# Shaping a minibinder for alkyl hydroperoxide reductase

The target is alkyl hydroperoxide reductase from Desulfosarcina.

Target sequence: MKIRSPWWLVALSFLAVSAVASAGKMPAIGDRLVDLRLPTPESAETREYLGLPPGEAFSATAIAGKILVIEIFSMYCPHCQREAPAVNRLYQAIQDSEPLRDRVKMIGIGVGNSTFEINHFRKHYSILFPLFPDEDFTVHKAIGEVRTPFFIVAALGPNDNGRILWTGSGSMGSLETFMARLNDLARDSAP

Starting binder: MFFYYDDEDDEEDFEEDYERFKEAIKRLVKEDKELAKELIKRKKYFSERFPDFEEFLKELLEKL

Folding the sequences together gives this model.
Amino acid sequence: MKIRSPWWLVALSFLAVSAVASAGKMPAIGDRLVDLRLPTPESAETREYLGLPPGEAFSATAIAGKILVIEIFSMYCPHCQREAPAVNRLYQAIQDSEPLRDRVKMIGIGVGNSTFEINHFRKHYSILFPLFPDEDFTVHKAIGEVRTPFFIVAALGPNDNGRILWTGSGSMGSLETFMARLNDLARDSAP
Amino acid sequence: MFFYYDDEDDEEDFEEDYERFKEAIKRLVKEDKELAKELIKRKKYFSERFPDFEEFLKELLEKL
């Protein structure tokens, strides 16, 4: 009686290893943004902009406002480097807009970047909005290891906290289109 | 840690993405050698994704 070894058991073992290596889910419209833990800014001015108390860390959805804009970037990303001036202009346009400046908050998360690398990027491109490290890739893994730059627009507030309203892969697109989108989203969330 | 580049067909090509990441590092380290030291401090996070990363950094530093 010849017993054939079921080589599919070996294949299942490899599949199980591959499944364990799987990252989190990519952000999609309608989903809840996963809990993103970030170090609390040391600057009182930055904490005031984000509506945060002093502390060690905070959840991204604890930011005070109606809409959160997140740029997922890396200082080593050529597209992120080229877009930095345009992303700064987006921030400035939000701050110059009376309907938006108190409702929309903007941050960047540097995947695989230390505080040193974040500070280098901020200084080199004169970034006007808060940037956060993700030194150990914890955030990046949690959001499905998206390619950078990647943009997330999420709702803030007690009834809608963390609902993903829009995502953008590879570019923010035109400033005019992004601002029009923010105006529509802010109007829909207004009291 | 993969980036968008001018070639849109590369989103799922891990080996090509790694070559592009290494080219970005070479360019930036030429501008600021302290970045190489910073990467060495954190090599375990990159080595999990890129098994030859430590050797790449050693070779890069030898050329500086």

All structures and binding outcomes described here are computed predictions, not measurements.

## The binder's N-terminal loop

The first step, Phe2→Ser, leaves predicted affinity about the same. Phe2 makes a backbone-to-backbone hydrogen bond with target Thr148, whereas Ser2 rests against target Arg147. The binder's Tyr4 also loses its bond to Thr148, but Phe3 forms one. Main-chain bonds need no particular side chain, which may let a neighbour take over. The starting binder remains the working design, which changes only when a step brings a predicted gain.

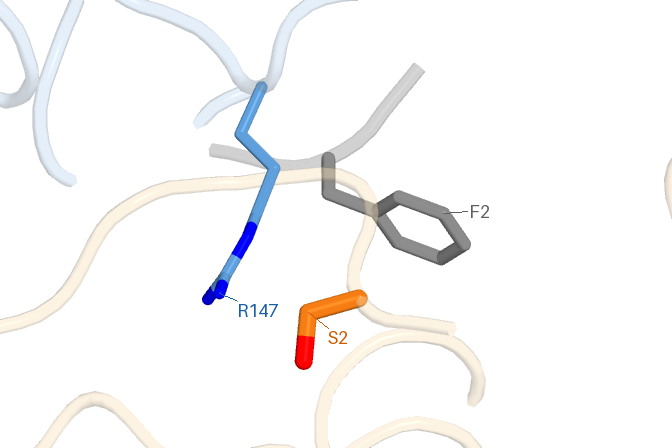
Phe2→Ser beside target Arg147, with the old side chain in gray, the new one in orange and the target in blue. The close-ups each come from a single predicted structure, whose polar contacts are dashed; the text follows the consensus of the predictions, so the two can differ.

Asp6→Glu brings neither a predicted gain nor a loss. Asp6 only grazes target His79, and the longer glutamate finds no lasting partner, so little seems to be at stake.

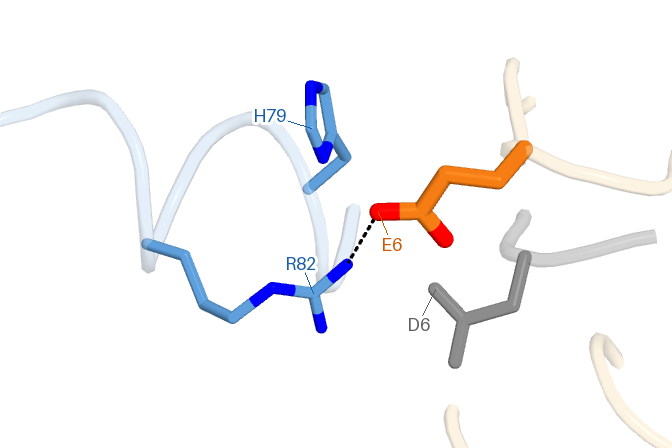
Asp6→Glu, shown with target His79 and Arg82.

With Glu11→Tyr, predicted affinity holds level. Glu11 has marginal contact with target Arg147, and the tyrosine ring settles nowhere on the target. The binder's Phe3 and Tyr4 trade some contacts, with no apparent net benefit.

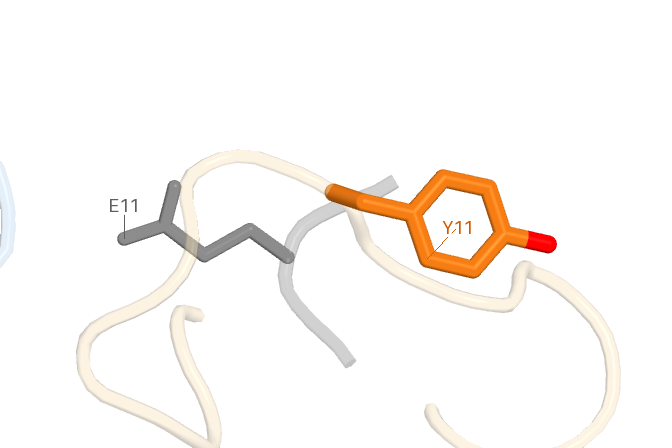
Glu11→Tyr, with no target residue near enough to draw.

Met1→Val makes no real difference to predicted affinity. Methionine brushes target His140, and valine brushes target Arg147 instead. Neither hydrophobic side chain appears buried enough to contribute much.

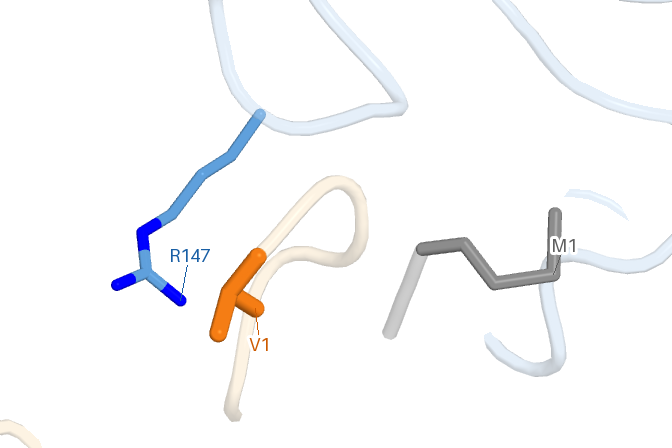
Met1→Val, shown with target Arg147.

After Tyr4→Trp, predicted affinity is essentially unchanged. Tyr4 lies against target His79, Arg147 and Gly170, with backbone hydrogen bonds to His79 and Thr148. With the larger indole the binder shifts, and Trp4 meets target Tyr76, Cys77 and Pro78, while the binder's Phe3 leaves Tyr76 and Cys77. One aromatic ring seems largely to replace another on the same patch.

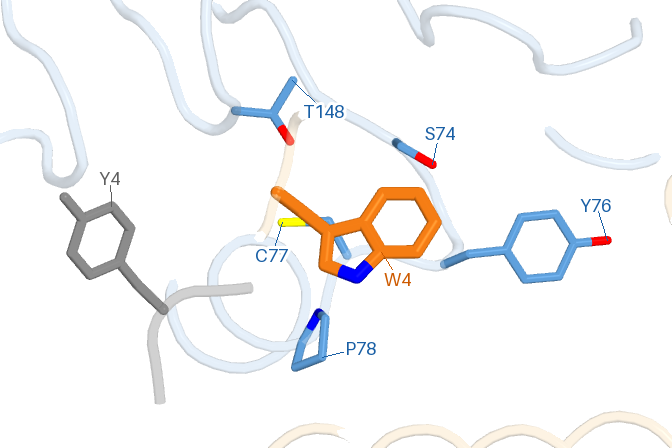
Tyr4→Trp among target Ser74, Tyr76, Cys77, Pro78 and Thr148.

Asp10→Gln is neutral for predicted affinity. Asp10 has a backbone hydrogen bond to target Arg147, and Gln10 keeps no stable contact, which suggests that this bond is dispensable.

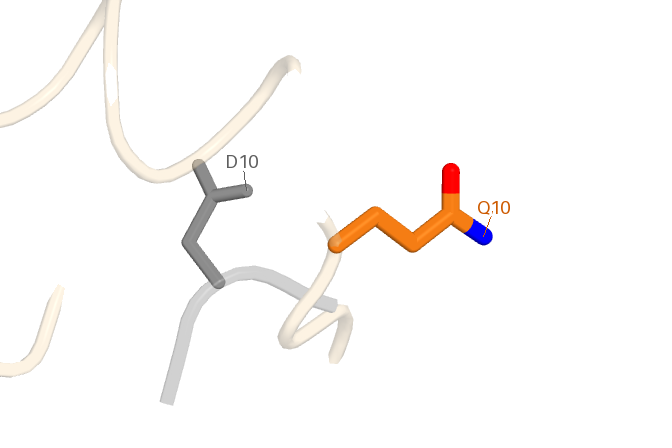
Asp10→Gln, with no target residue within drawing range.

## The second helix and the loop leading into it

Arg42→Gln leaves predicted affinity where it was. Arg42 forms salt bridges with target Glu117 and Glu135 and a hydrogen bond to the backbone of target Gly112. The neutral glutamine bonds to the backbone of Glu135 instead, and the pose shifts. Salt bridges compete with water, so they may be worth less here than they appear to be.

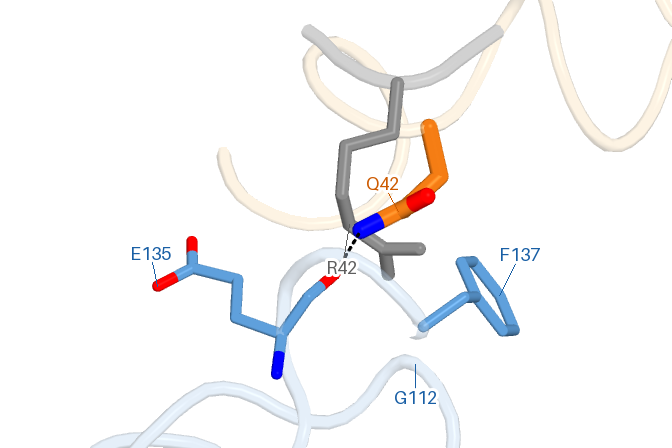
Arg42→Gln, shown with target Gly112, Glu135 and Phe137.

Phe46→Lys gives a predicted loss. Phe46 packs against target Phe137, but with lysine the binder can no longer be placed reliably, so there are no new contacts to interpret. A flexible, charged side chain is probably a poor partner for that nonpolar ring.

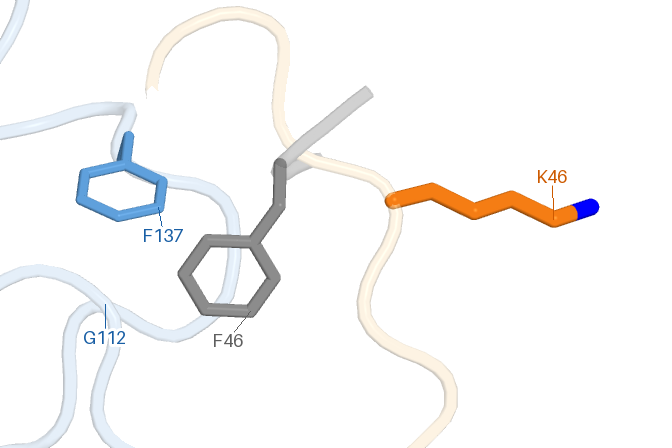
Phe46→Lys, shown with target Gly112 and Phe137.

With Asp32→Ile, predicted affinity falls. Asp32, in the loop between the helices, hardly reaches target His120, and the pose of the isoleucine variant is uncertain. So faint a contact does not explain the loss. Aspartate often suits turns better than branched isoleucine does, so the cause may lie in the binder's own fold.

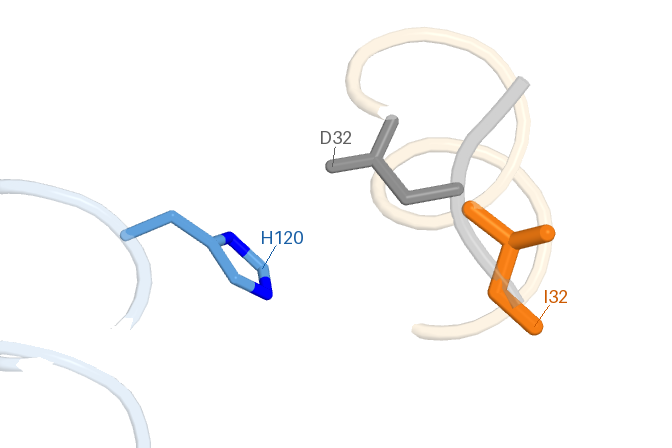
Asp32→Ile, shown with target His120.

## Around target Arg147 and His79

With Asp17→Glu, predicted affinity rises. Both acids form a salt bridge from the first helix to target Arg147, so the contacts alone do not explain the gain. Glutamate's extra methylene may allow a more relaxed bridge, and glutamate also favors helices more than aspartate does. The gain comes even though the binder's Glu38 now sits near the like charge of target Glu117. Glu17 enters the working design.

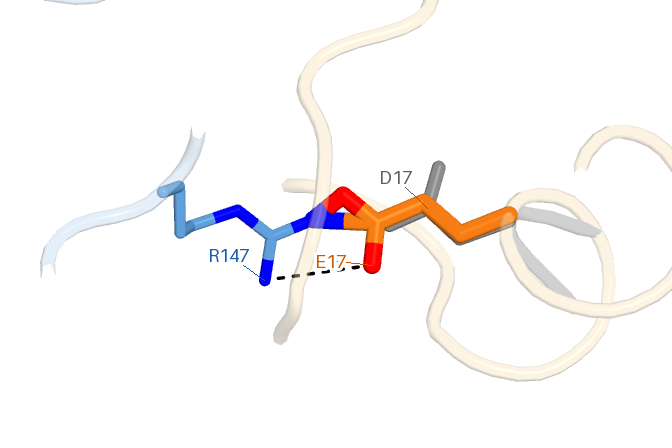
Asp17→Glu, shown with target Arg147.

Asp6→Pro produces no appreciable change in predicted affinity. Where aspartate only skims target His79, the proline ring packs against both His79 and target Gly170. Added contact does not always bring a predicted gain, and Asp6 stays.

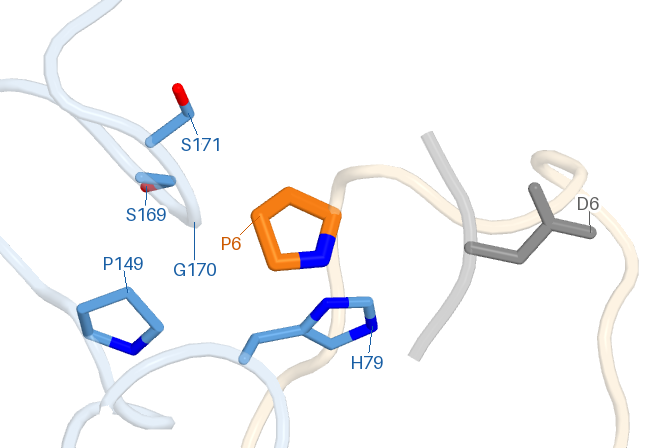
Asp6→Pro among target His79, Pro149, Ser169, Gly170 and Ser171.

## The target's acidic patch and the binder's N-terminus

Glu38→His lowers predicted affinity. Glu38, on the second helix, hydrogen-bonds to target Ser114 and lies against target Phe116 and Glu117, close to the negative charges of Glu117 and Glu135. Histidine keeps the bond and the packing while removing the apparent repulsion. However, the binder's Lys41 loses its salt bridge to target Glu135, and its Arg42 stops packing against target Gly112 and Phe137. Glu38 may help hold its neighbours in position.

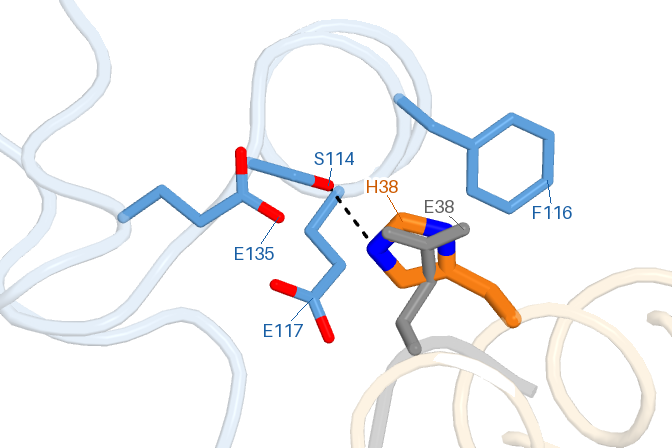
Glu38→His, shown with target Ser114, Phe116, Glu117 and Glu135.

Tyr5→Asp results in a predicted loss. In the working design Tyr5 has a backbone hydrogen bond to target His79, whereas Asp5 has no persistent contact. Farther away, the binder's Arg42 and Arg49 lose salt bridges to target Glu135 and Glu145, respectively. The aromatic ring may seat the loop in a way that a small acid cannot.

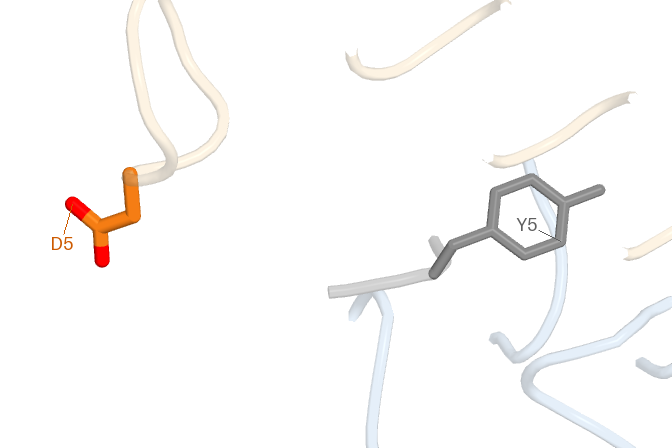
Tyr5→Asp, with no target residue close enough to show.

Predicted affinity falls with Met1→Ser. Both residues make only glancing contact with target Arg147, so the local contacts offer no explanation. Elsewhere some packing is gained, but the binder's Phe2 leaves target His140 and its Lys41 loses the bridge to target Glu135. Valine was tolerated here in the starting binder, so methionine itself may not be required.

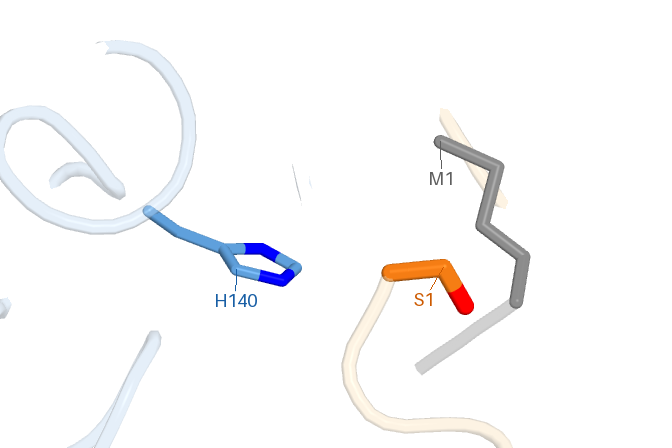
Met1→Ser, shown with target His140.

## The helices against target Phe137, Phe116 and Tyr76

Phe46→Tyr gives a predicted gain. Like phenylalanine, tyrosine rests on target Phe137, and its hydroxyl makes no evident new bond. Elsewhere the binder's Leu35 picks up target His120, while its Arg49 comes near the like charge of target Lys141. Together with the lysine result, this suggests that position 46 prefers an aromatic ring, although the reason for tyrosine's advantage is unclear. Tyr46 joins Glu17 in the working design.

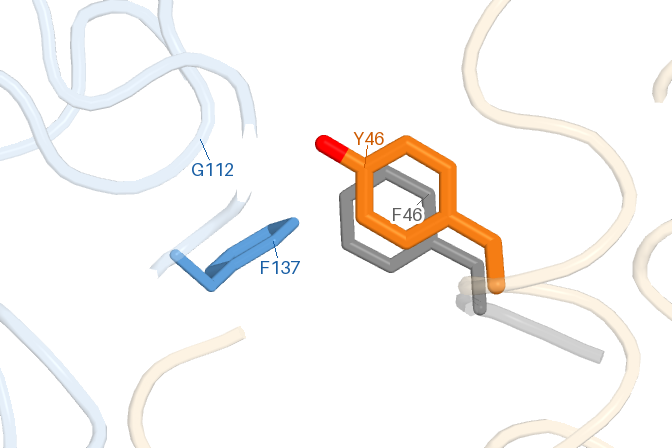
Phe46→Tyr, shown with target Gly112 and Phe137.

Glu38→His, now made alongside Tyr46, causes a large predicted loss. Histidine again preserves the contacts with target Ser114, Phe116 and Glu117. This time the binder's Leu35 comes away from target Glu117 and His120, and its Leu39 from target Tyr76. New contacts with target Glu135 and Asp136 apparently do not compensate. In both settings, the cost seems to come from disturbing other parts of the second helix. Glu38 stays.

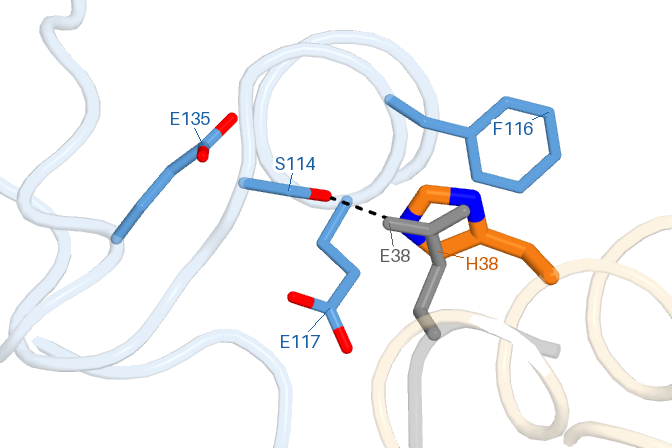
Glu38→His among target Ser114, Phe116, Glu117 and Glu135.

Asp7→Pro/Ala24→Met raises predicted affinity. Loop position 7 has no steady contact with the target before or after. On the first helix, Ala24 reaches only target Tyr76, while the longer methionine also covers target Pro78 and Gln81. The binder's Arg42 loses its bridge to target Glu135. Methionine may fill unused space and proline may stiffen the loop, but neither swap is tested alone, so neither can be given the credit. Both are kept.

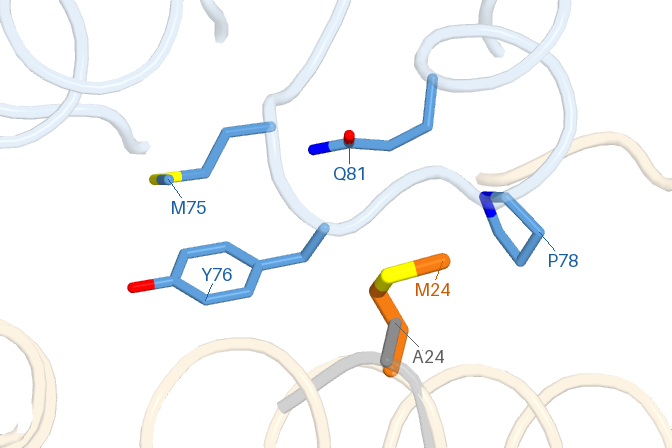
Ala24→Met among target Met75, Tyr76, Pro78 and Gln81.

## The whole interface

The best design carries Asp7→Pro/Asp17→Glu/Ala24→Met/Phe46→Tyr and shows a large predicted gain over the start, with a confidently modelled interface.

Final binder: MFFYYDPEDDEEDFEEEYERFKEMIKRLVKEDKELAKELIKRKKYYSERFPDFEEFLKELLEKL

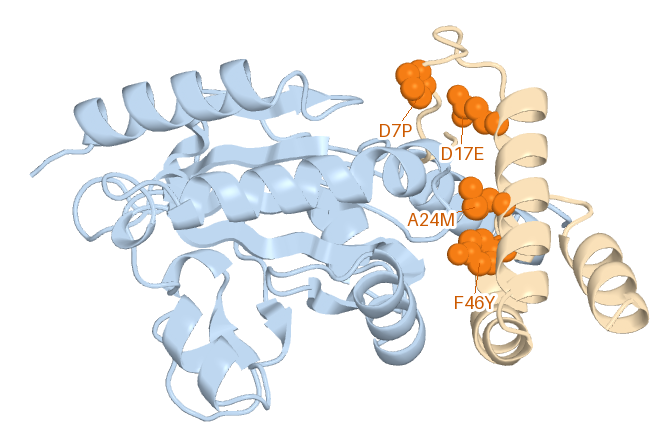
The final complex, with the target in pale blue, the binder in pale orange and the side chains that differ from the start as orange spheres.

The predictions favor a hydrophobic face around target Tyr76, supplied by the binder's Phe21, Met24, Ile25, Leu28 and Leu39, with Leu35 extending it to target Met75, Phe116 and His120. Of these, only position 24 is varied, so the case for the others rests on their modelled contacts.

Polar side chains surround that face. The predictions favor glutamate at binder position 17, opposite target Arg147, and at position 38, beside target Ser114, despite the nearby acids. The binder's Arg27 bonds to target Gln81, and its Lys41 and Arg42 pair with target Glu135 and Glu117, although glutamine is tolerated at 42.

Aromatic residues are favored at binder positions 5 and 46. In the final model, Tyr5 lies against target Arg147 and Gly170, and the binder's Tyr4 bonds to target Ser74. Tyrosine fares best at 46, even though it is the neighbouring Tyr45 that covers target Phe137 in that model.

The predictions argue against Ser1, Asp5, Ile32, His38 and Lys46 in the binder, while the other single swaps tried in its N-terminal loop make little difference.